Mutations in an antibody Fv designed against human SSRP1

Target, human FACT complex subunit SSRP1: GPMAETLEFNDVYQEVKGSMNDGRLRLSRQGIIFKNSKTGKVDNIQAGELTEGIWRRVALGHGLKLLTKNGHVYKYDGFRESEFEKLSDFFKTHYRLELMEK

Starting Fv, numbered sequentially along each chain: VH: QVQLQESGPGLVAPSQSLSITCTVSGFSLSKADMNWVRQPPGKGLEWLGMITEGGNTNYNSALKSRLSISKDNSKSQVFLKMNSLHTDDTARYYCARDTFIFIEYWGQGTTLTVSS VL: DIVLTQSPASLSASVGETVTITCRASGNLNNLVAWYQQKQGKSPQLLVYSARTLLDGVPSRFSGSGSGTQYSLKINSLQPEDFGSYYCQHLNTQPKTFGGGTKLEIK

This is the structural model for those sequences.
Amino acid sequence: GPMAETLEFNDVYQEVKGSMNDGRLRLSRQGIIFKNSKTGKVDNIQAGELTEGIWRRVALGHGLKLLTKNGHVYKYDGFRESEFEKLSDFFKTHYRLELMEK
Amino acid sequence: QVQLQESGPGLVAPSQSLSITCTVSGFSLSKADMNWVRQPPGKGLEWLGMITEGGNTNYNSALKSRLSISKDNSKSQVFLKMNSLHTDDTARYYCARDTFIFIEYWGQGTTLTVSS
Amino acid sequence: DIVLTQSPASLSASVGETVTITCRASGNLNNLVAWYQQKQGKSPQLLVYSARTLLDGVPSRFSGSGSGTQYSLKINSLQPEDFGSYYCQHLNTQPKTFGGGTKLEIK
Repeated sequence: GPMAETLEFNDVYQEVKGSMNDGRLRLSRQGIIFKNSKTGKVDNIQAGELTEGIWRRVALGHGLKLLTKNGHVYKYDGFRESEFEKLSDFFKTHYRLELMEK
Repeated sequence: QVQLQESGPGLVAPSQSLSITCTVSGFSLSKADMNWVRQPPGKGLEWLGMITEGGNTNYNSALKSRLSISKDNSKSQVFLKMNSLHTDDTARYYCARDTFIFIEYWGQGTTLTVSS
Repeated sequence: DIVLTQSPASLSASVGETVTITCRASGNLNNLVAWYQQKQGKSPQLLVYSARTLLDGVPSRFSGSGSGTQYSLKINSLQPEDFGSYYCQHLNTQPKTFGGGTKLEIK
């Protein structure tokens, strides 16, 4: 909603070279954090490093493909179609990015 | 309500092993990352290790060879084992639960004294 | 492993004063820093996470700041209940080490 300072997703899957890693994703004004549920390892993407966000259909529902200034790519899947609006709004408000639907 | 309770032997001789149990309630261990932290008398906090919701363990590098963390999700218990005890291992031992990645909930701790 | 150097090790201050505690890291923490308060004889309590975000219920006189390798916790207008020890902790990599602590005592 309009008052959300964070978004949290507890059943997100990170794509890494054809593998899927179950984890939790948290978006805040500072950026995006993914915690791998099995290993506990953290991906920490600062808001200012984001250059592109792409919303696309994938095998596990919908996914976010995030590009950063260093050329790193992060892929997070397992979103429901209905979650597009809140993610798009959050990216626009806090990251100054429009999610591109593909 | 989240509750964490440590239970341990209190007094152990050097060279022996320590076993401490953390019994939890108010949440499922299968959905939480759990930490062990110790504090020697009058000194600071030392992170010992963790067990993730998925069961993987990570340990303090300096203590890794002597530490083992495990859990039983069905009994709501987390276990800390430490081998080859030294008097320097005298400390209060805490179990603690993460919220996301940050330690938010702490037990009251249990004191271990290592003395000959 | 990342080493956290916390300063000062001890600090005396009066009620109403403003104090700042610093945490310096041997490597970039990318803002994944937590601050804990520990009152004498009690378990630690989380105050601040992600460098600057206060846990719900923490008074607004507490604030966190910093980036990269240097972070601070500031306490404005100290209250009697603020005296105790404070610890920083990094969370971006493992092991998740703590700083050495700062003991804040009433002057």

All structures and effects on binding described here were computed, and none was measured.

The first variant combined VH N58K with VL N31M/Y49N. VL Asn31 had hydrogen-bonded to target Gln46, while VH Asn58 and the framework residue VL Tyr49 had only grazed target Thr39 and Arg26, respectively. The predicted effect on binding was unfavorable, and the starting design remained the current lead. VL Met31 lay against Gln46 without the hydrogen bond, which may have been the cost, and the other two mutations added no contact.

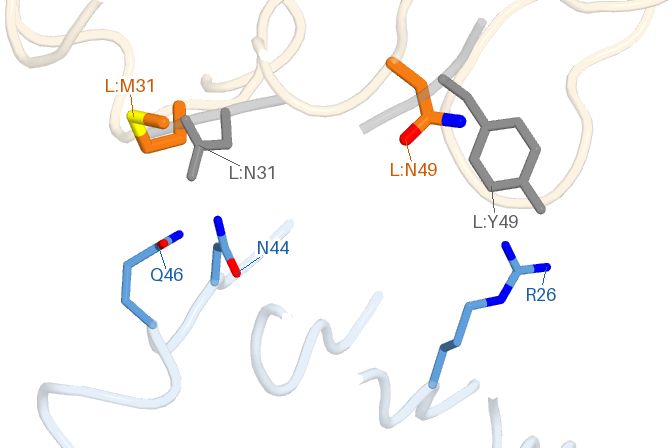
VL N31M/Y49N near target Arg26, Asn44 and Gln46, with old side chains in gray, new ones in orange and target residues in blue. Here and below, any dashes link polar atoms that lie close in one sampled model; the text counts only contacts that most of the models share.

VH K31R/F100Y changed Lys31, whose backbone had bonded to target Arg24, and Phe100, which had rested against target Arg24, Arg26, Ile33 and Lys35 and bonded to Lys35 through its backbone. The pair was predicted to be strongly unfavorable for binding. No reliable complex emerged, so contacts could not explain why two conservative mutations cost so much.

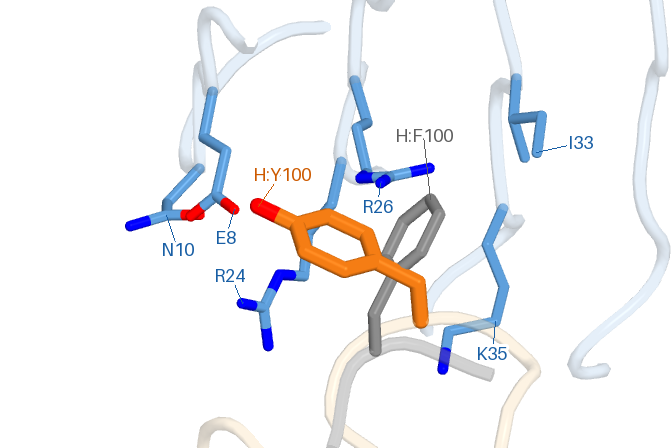
VH F100Y among target Glu8, Asn10, Arg24, Arg26, Ile33 and Lys35.

VH F102M came with VL N30D. VH Phe102 had brushed target Arg26, and the VL Asn30 backbone had bonded to target Asn44 and Gln46. With both mutations in place, the binder was predicted to fall far short of the current lead. Its position on the target was uncertain, leaving the cause open.

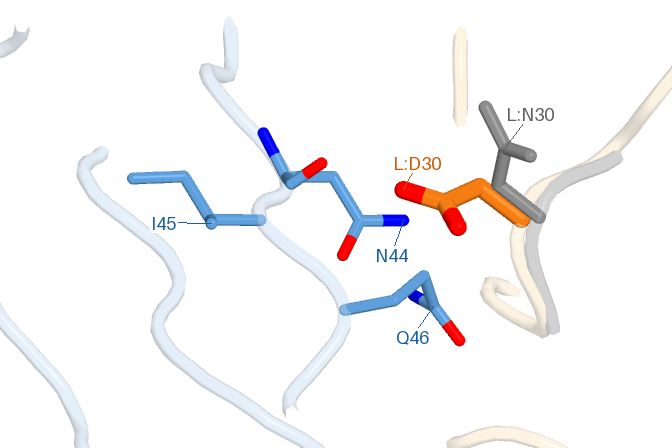
VL N30D laid onto the earlier design's pose, beside target Asn44, Ile45 and Gln46.

VL N30M/R52Y replaced the same Asn30 along with Arg52, a CDR-L2 residue that had just reached target Gln30. The modelled grip on the target tightened, and this variant became the current lead. VL Met30 kept both backbone bonds and added packing against target Gln46, while VL Tyr52 settled against Gln30. VH Glu53 also traded a hydrogen bond to target Ser37 for a salt bridge with target Lys35. Better coverage of the two glutamines probably helped, although neither mutation was tested alone.

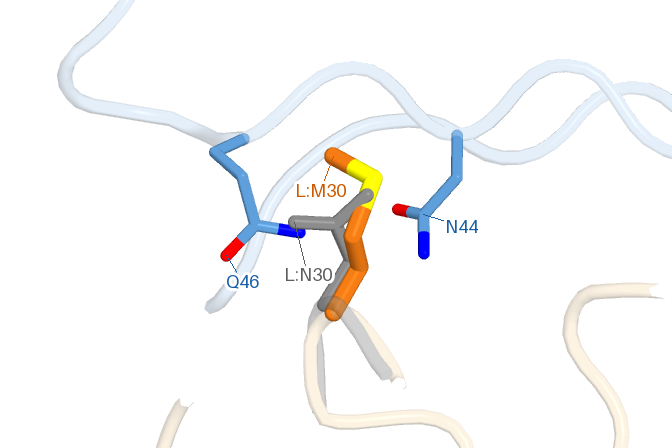
VL N30M beside target Asn44 and Gln46.

On this background, VH K31S/N58F was joined by VL N92K. VH Lys31 had made its backbone bond to target Arg24, VH Asn58 had no lasting contact, and VL Asn92 had hydrogen-bonded to target Asn44. Compared with the current lead, the variant showed a large loss of predicted affinity. It could not be placed with confidence, so loss of the Asn44 bond was only a possible reason.

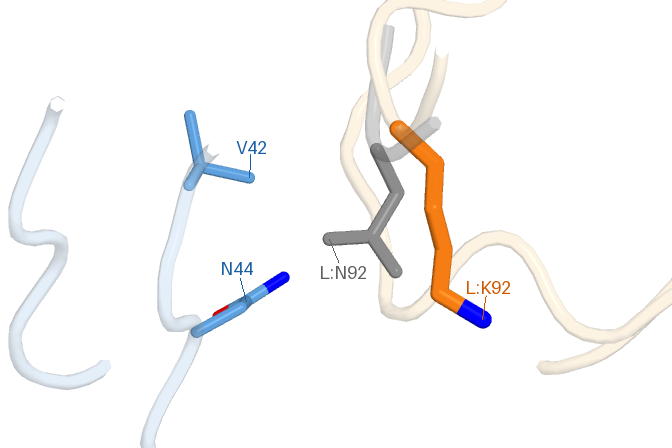
VL N92K laid onto the earlier design's pose, near target Val42 and Asn44.

VH G54P with VL Y52G altered a glycine that had bonded backbone to backbone with target Ser37 and the tyrosine that had covered target Gln30. This binder was computed to underperform the current lead by a wide margin. VH Pro54 pressed against target Ser37 and Lys38, and VL Gly52 made no steady contact. VH Asp98 gained a salt bridge to target Lys35, but VH Glu53 lost its bridges to target Arg24 and Lys35, and VH Lys31 lost its backbone bond. The rigid proline may have distorted CDR-H2, compounding the loss of the tyrosine ring.

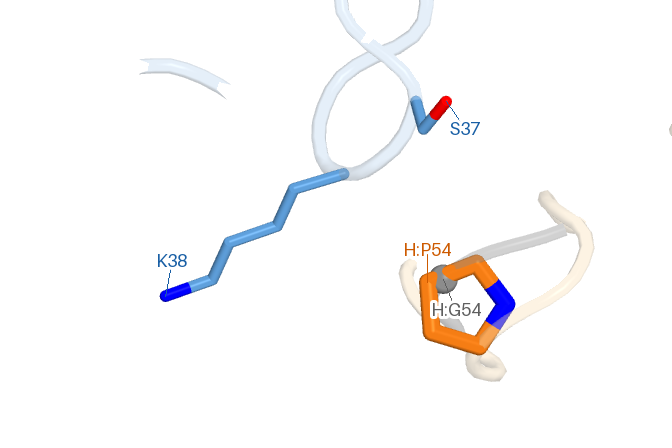
VH G54P beside target Ser37 and Lys38.

VH E53D/G54S/N56W changed CDR-H2, where Glu53 had bridged target Arg24 and Lys35, Gly54 had bonded to target Ser37, and Asn56 had leaned on target Lys38. The computed effect was highly unfavorable. There was no trustworthy structure to inspect. The shorter aspartate might have failed to reach both basic residues, or the tryptophan might have been too bulky.

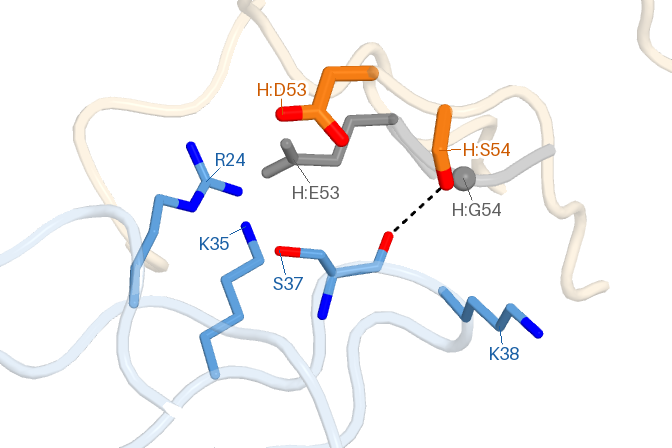
VH E53D/G54S with target Arg24, Lys35, Ser37 and Lys38.

VH T52E/G54T was paired with VL N92T. VH Thr52 had packed against target Lys38 and Thr39 and bonded to the Lys38 backbone, while VH Gly54 and VL Asn92 had held target Ser37 and Asn44, respectively. The set was predicted to be very unfavorable for binding. The Fv shifted, with VH Glu52 bridging target Arg24 and Lys35, VH Thr54 skimming target Asn10, and VL Thr92 making a backbone bond with target Val42. VH Asp33 and Glu53 both lost Lys35 while gaining other partners, suggesting that the added acid displaced a better arrangement of charges.

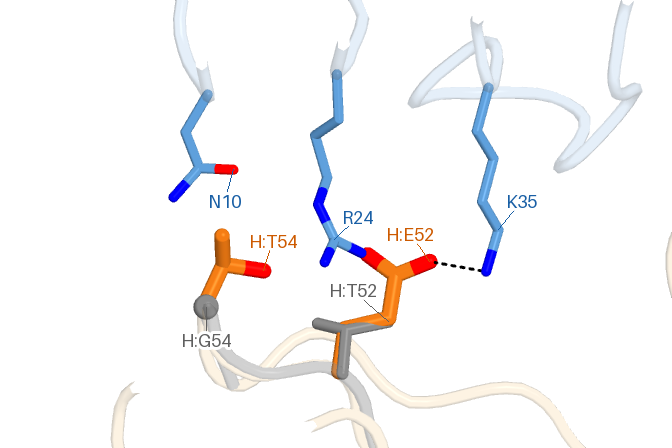
VH T52E/G54T with target Asn10, Arg24 and Lys35, the old binder laid onto the new pose.

VH N58F with VL M30N changed an asparagine that had no steady contact and reverted the methionine that had lain against target Gln46. With these in place, the binder was expected to trail the current lead badly. Its binding mode was unresolved. Lost methionine packing seemed an incomplete explanation, since the starting design had docked with VL Asn30, so the phenylalanine may have contributed.

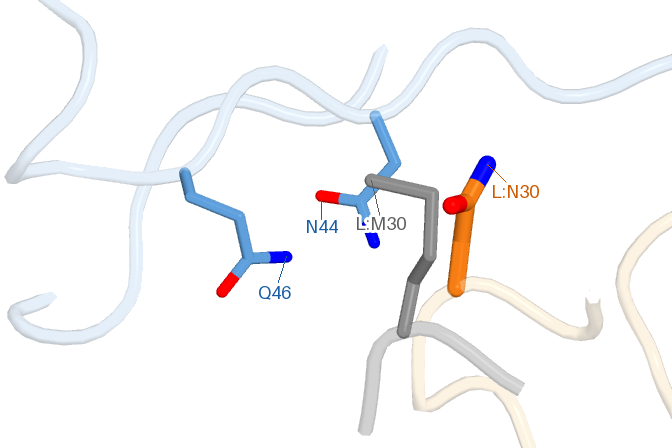
VL M30N beside target Asn44 and Gln46.

VH K31R/E53R with VL N92H replaced two partners of target Arg24 and the asparagine bonded to target Asn44. The modelled grip loosened sharply. Both new arginines formed salt bridges with target Asp11, and VH Arg53 also paired with target Asp22, but it sat close to the positive charge of Arg24. VL His92 only grazed target Val42, and VH Thr52 lost contacts with target Lys38 and Thr39. Repulsion and the lost interactions probably outweighed the new bridges.

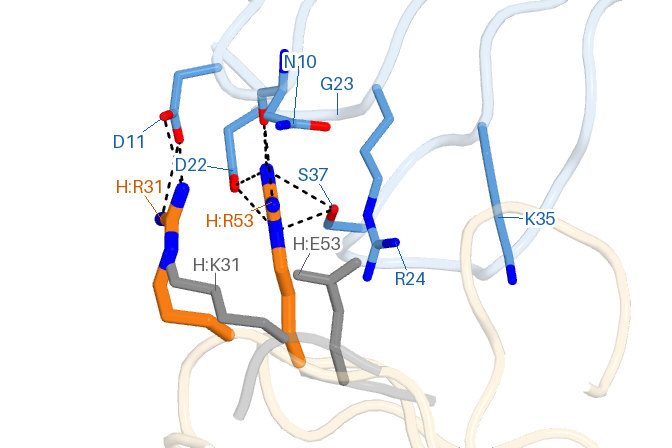
VH K31R/E53R among target Asn10, Asp11, Asp22, Arg24, Lys35 and Ser37.

VH D33E/T52I came with VL N92Y. VH Asp33 had formed a salt bridge with target Lys35, and VH Thr52 and VL Asn92 had hydrogen-bonded to the target's Lys38 backbone and Asn44, respectively. Relative to the current lead, predicted affinity dropped steeply. No dependable pose was found, though isoleucine's lack of a hydroxyl offered one plausible reason.

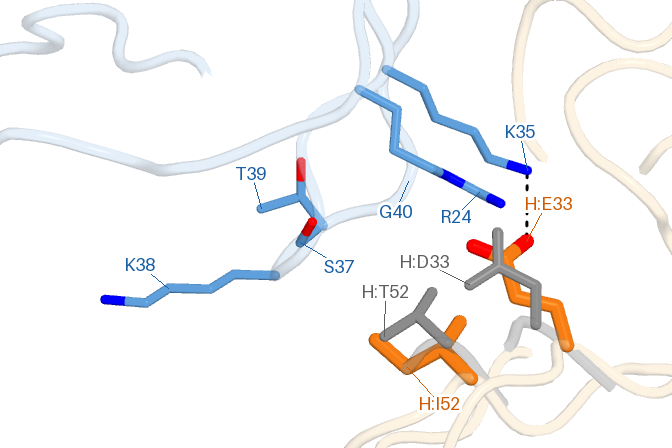
VH D33E/T52I with target Arg24, Lys35, Ser37, Lys38, Thr39 and Gly40.

VL N31R/N92Y/Q94M exchanged amides that had bonded to target Gln46, Asn44 and the Thr39 backbone, in that order. The resulting binder was predicted to bind far more weakly than the current lead. Its contacts could not be assigned reliably, but removing these polar partners together may have left VL poorly anchored.

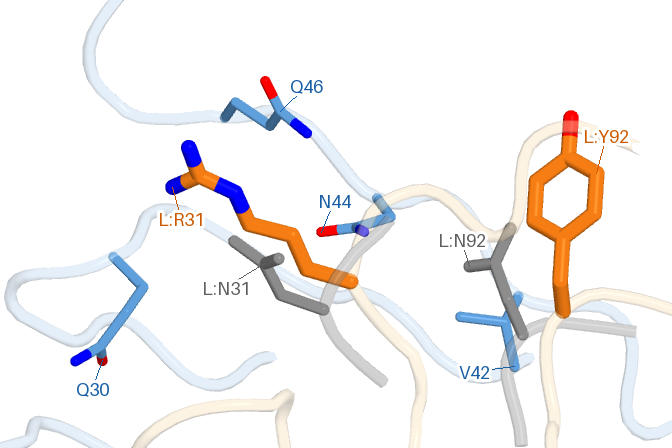
VL N31R/N92Y near target Gln30, Val42, Asn44 and Gln46.

VH F100D/F102M removed two CDR-H3 rings, the first of which had covered target Arg24, Arg26, Ile33 and Lys35 while the second had brushed Arg26. The predicted effect was severely unfavorable. The complex was too uncertain to interpret, but a small, charged aspartate would probably be a poor substitute for a ring lying over isoleucine and the long stems of basic side chains.

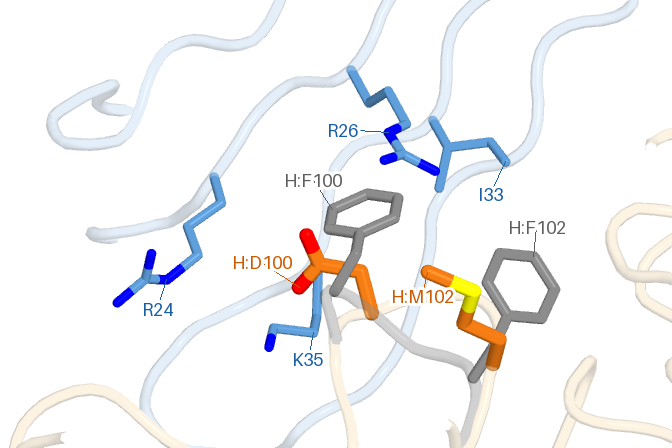
VH F100D/F102M laid onto the earlier design's pose, with target Arg24, Arg26, Ile33 and Lys35.

VL N31I/T53Q changed the asparagine bonded to target Gln46 and a threonine at the edge of target Gln30. The pair was computed to be unfavorable for binding. VL Ile31 packed against Gln30 instead, and VL Gln53 made only glancing contact with target Arg29 and Gln30. The new packing apparently did not repay the loss of the Gln46 bond, the VL Ser50 backbone bond to Gln30 and the VH Glu53 bridge to target Lys35.

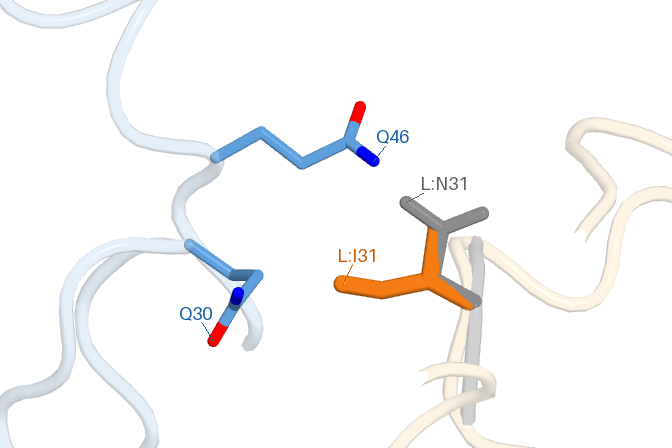
VL N31I with target Gln30 and Gln46.

VL N31S/L55G shortened that same partner of target Gln46 and trimmed a leucine with no stable target contact. With both in place, the binder was predicted to underperform the current lead. VL Ser31 merely grazed target Gln30, VL Gly55 stayed out of contact, and VH Glu53 again lost target Lys35. Serine, though polar, was probably too short to reach Gln46.

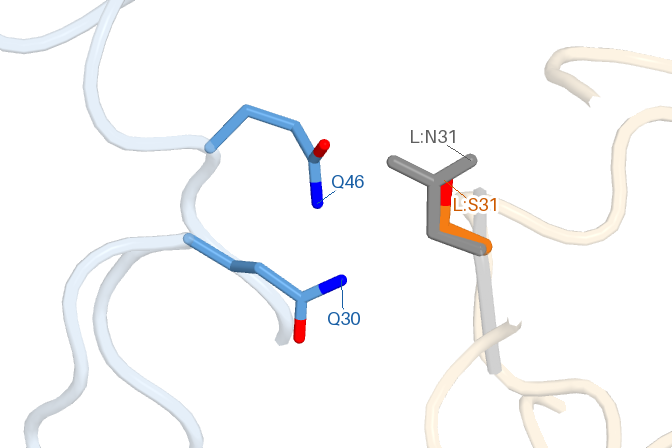
VL N31S with target Gln30 and Gln46.

VL L32Q/L54M/L55Y replaced three leucines, of which only Leu32 had steadily touched the target, at Ile33 and Asn44. The computed grip weakened greatly. No credible pose was obtained, but a polar glutamine may have been ill suited to the nonpolar side chain of Ile33.

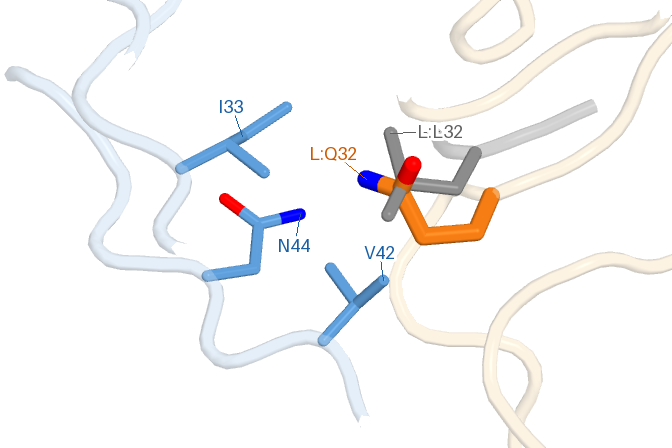
VL L32Q near target Ile33, Val42 and Asn44.

VH K31S/G54H was combined with VL L91V. The backbones of VH Lys31 and Gly54 had bonded to target Arg24 and Ser37, respectively, and VL Leu91 had lightly touched target Val42. Compared with the current lead, this variant showed a gain in predicted affinity and replaced it. Both backbone bonds disappeared, but VH His54 hydrogen-bonded to target Asp22 and packed against target Asp22, Ser37 and Lys38. VH Glu53 regained its bond to Ser37, and VH Ile101 picked up target Ile33. VH Ser31 and VL Val91 made only marginal contact. The richer CDR-H2 contacts offered a plausible reason, although the three mutations were not separated.

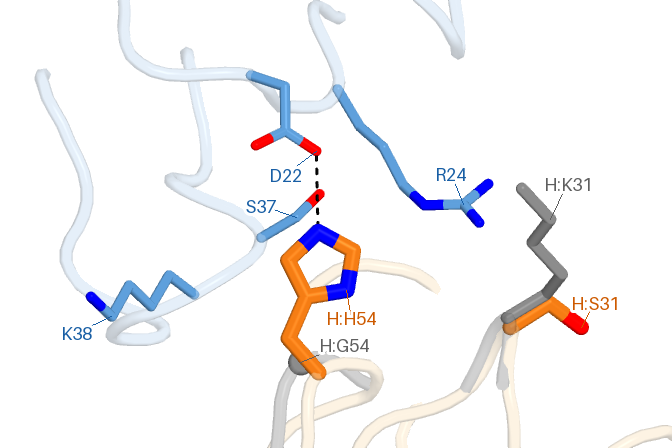
VH K31S/G54H with target Asp22, Arg24, Ser37 and Lys38.

The best design overall carried VH K31S/G54H and VL N30M/R52Y/L91V. It had a confidently modelled interface and was predicted to bind far better than the starting Fv.

Final sequence: VH: QVQLQESGPGLVAPSQSLSITCTVSGFSLSSADMNWVRQPPGKGLEWLGMITEHGNTNYNSALKSRLSISKDNSKSQVFLKMNSLHTDDTARYYCARDTFIFIEYWGQGTTLTVSS VL: DIVLTQSPASLSASVGETVTITCRASGNLMNLVAWYQQKQGKSPQLLVYSAYTLLDGVPSRFSGSGSGTQYSLKINSLQPEDFGSYYCQHVNTQPKTFGGGTKLEIK

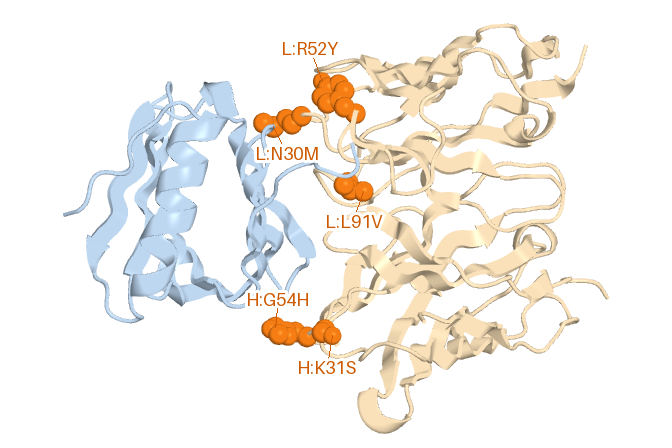
The whole final complex, with the target in pale blue, the binder in pale orange and side chains that differ from the start as orange spheres.

The predictions favored a binder that met target Arg24 and Lys35 with the acids VH Asp33 and Glu53, and covered the area around target Ile33 with the nonpolar VH Phe100, VH Ile101 and VL Leu32. They also favored keeping the polar partners: VH Thr52 and VL Gln94 for the backbone of the target's Lys38–Thr39 loop, and VL Asn31 and Asn92 for target Gln46 and Asn44. Every variant that replaced one of these residues fared worse, although each carried more than one mutation.

Predicted gains came with added packing around that core, in variants with methionine at VL 30, tyrosine at VL 52 and histidine at VH 54. The choices to avoid appeared to be a positive charge at VH 53, an extra acid at VH 52, proline at VH 54, more polar side chains at VH 100 or VL 32, and any trade of the hydrogen-bonding asparagines at VL 31 and 92.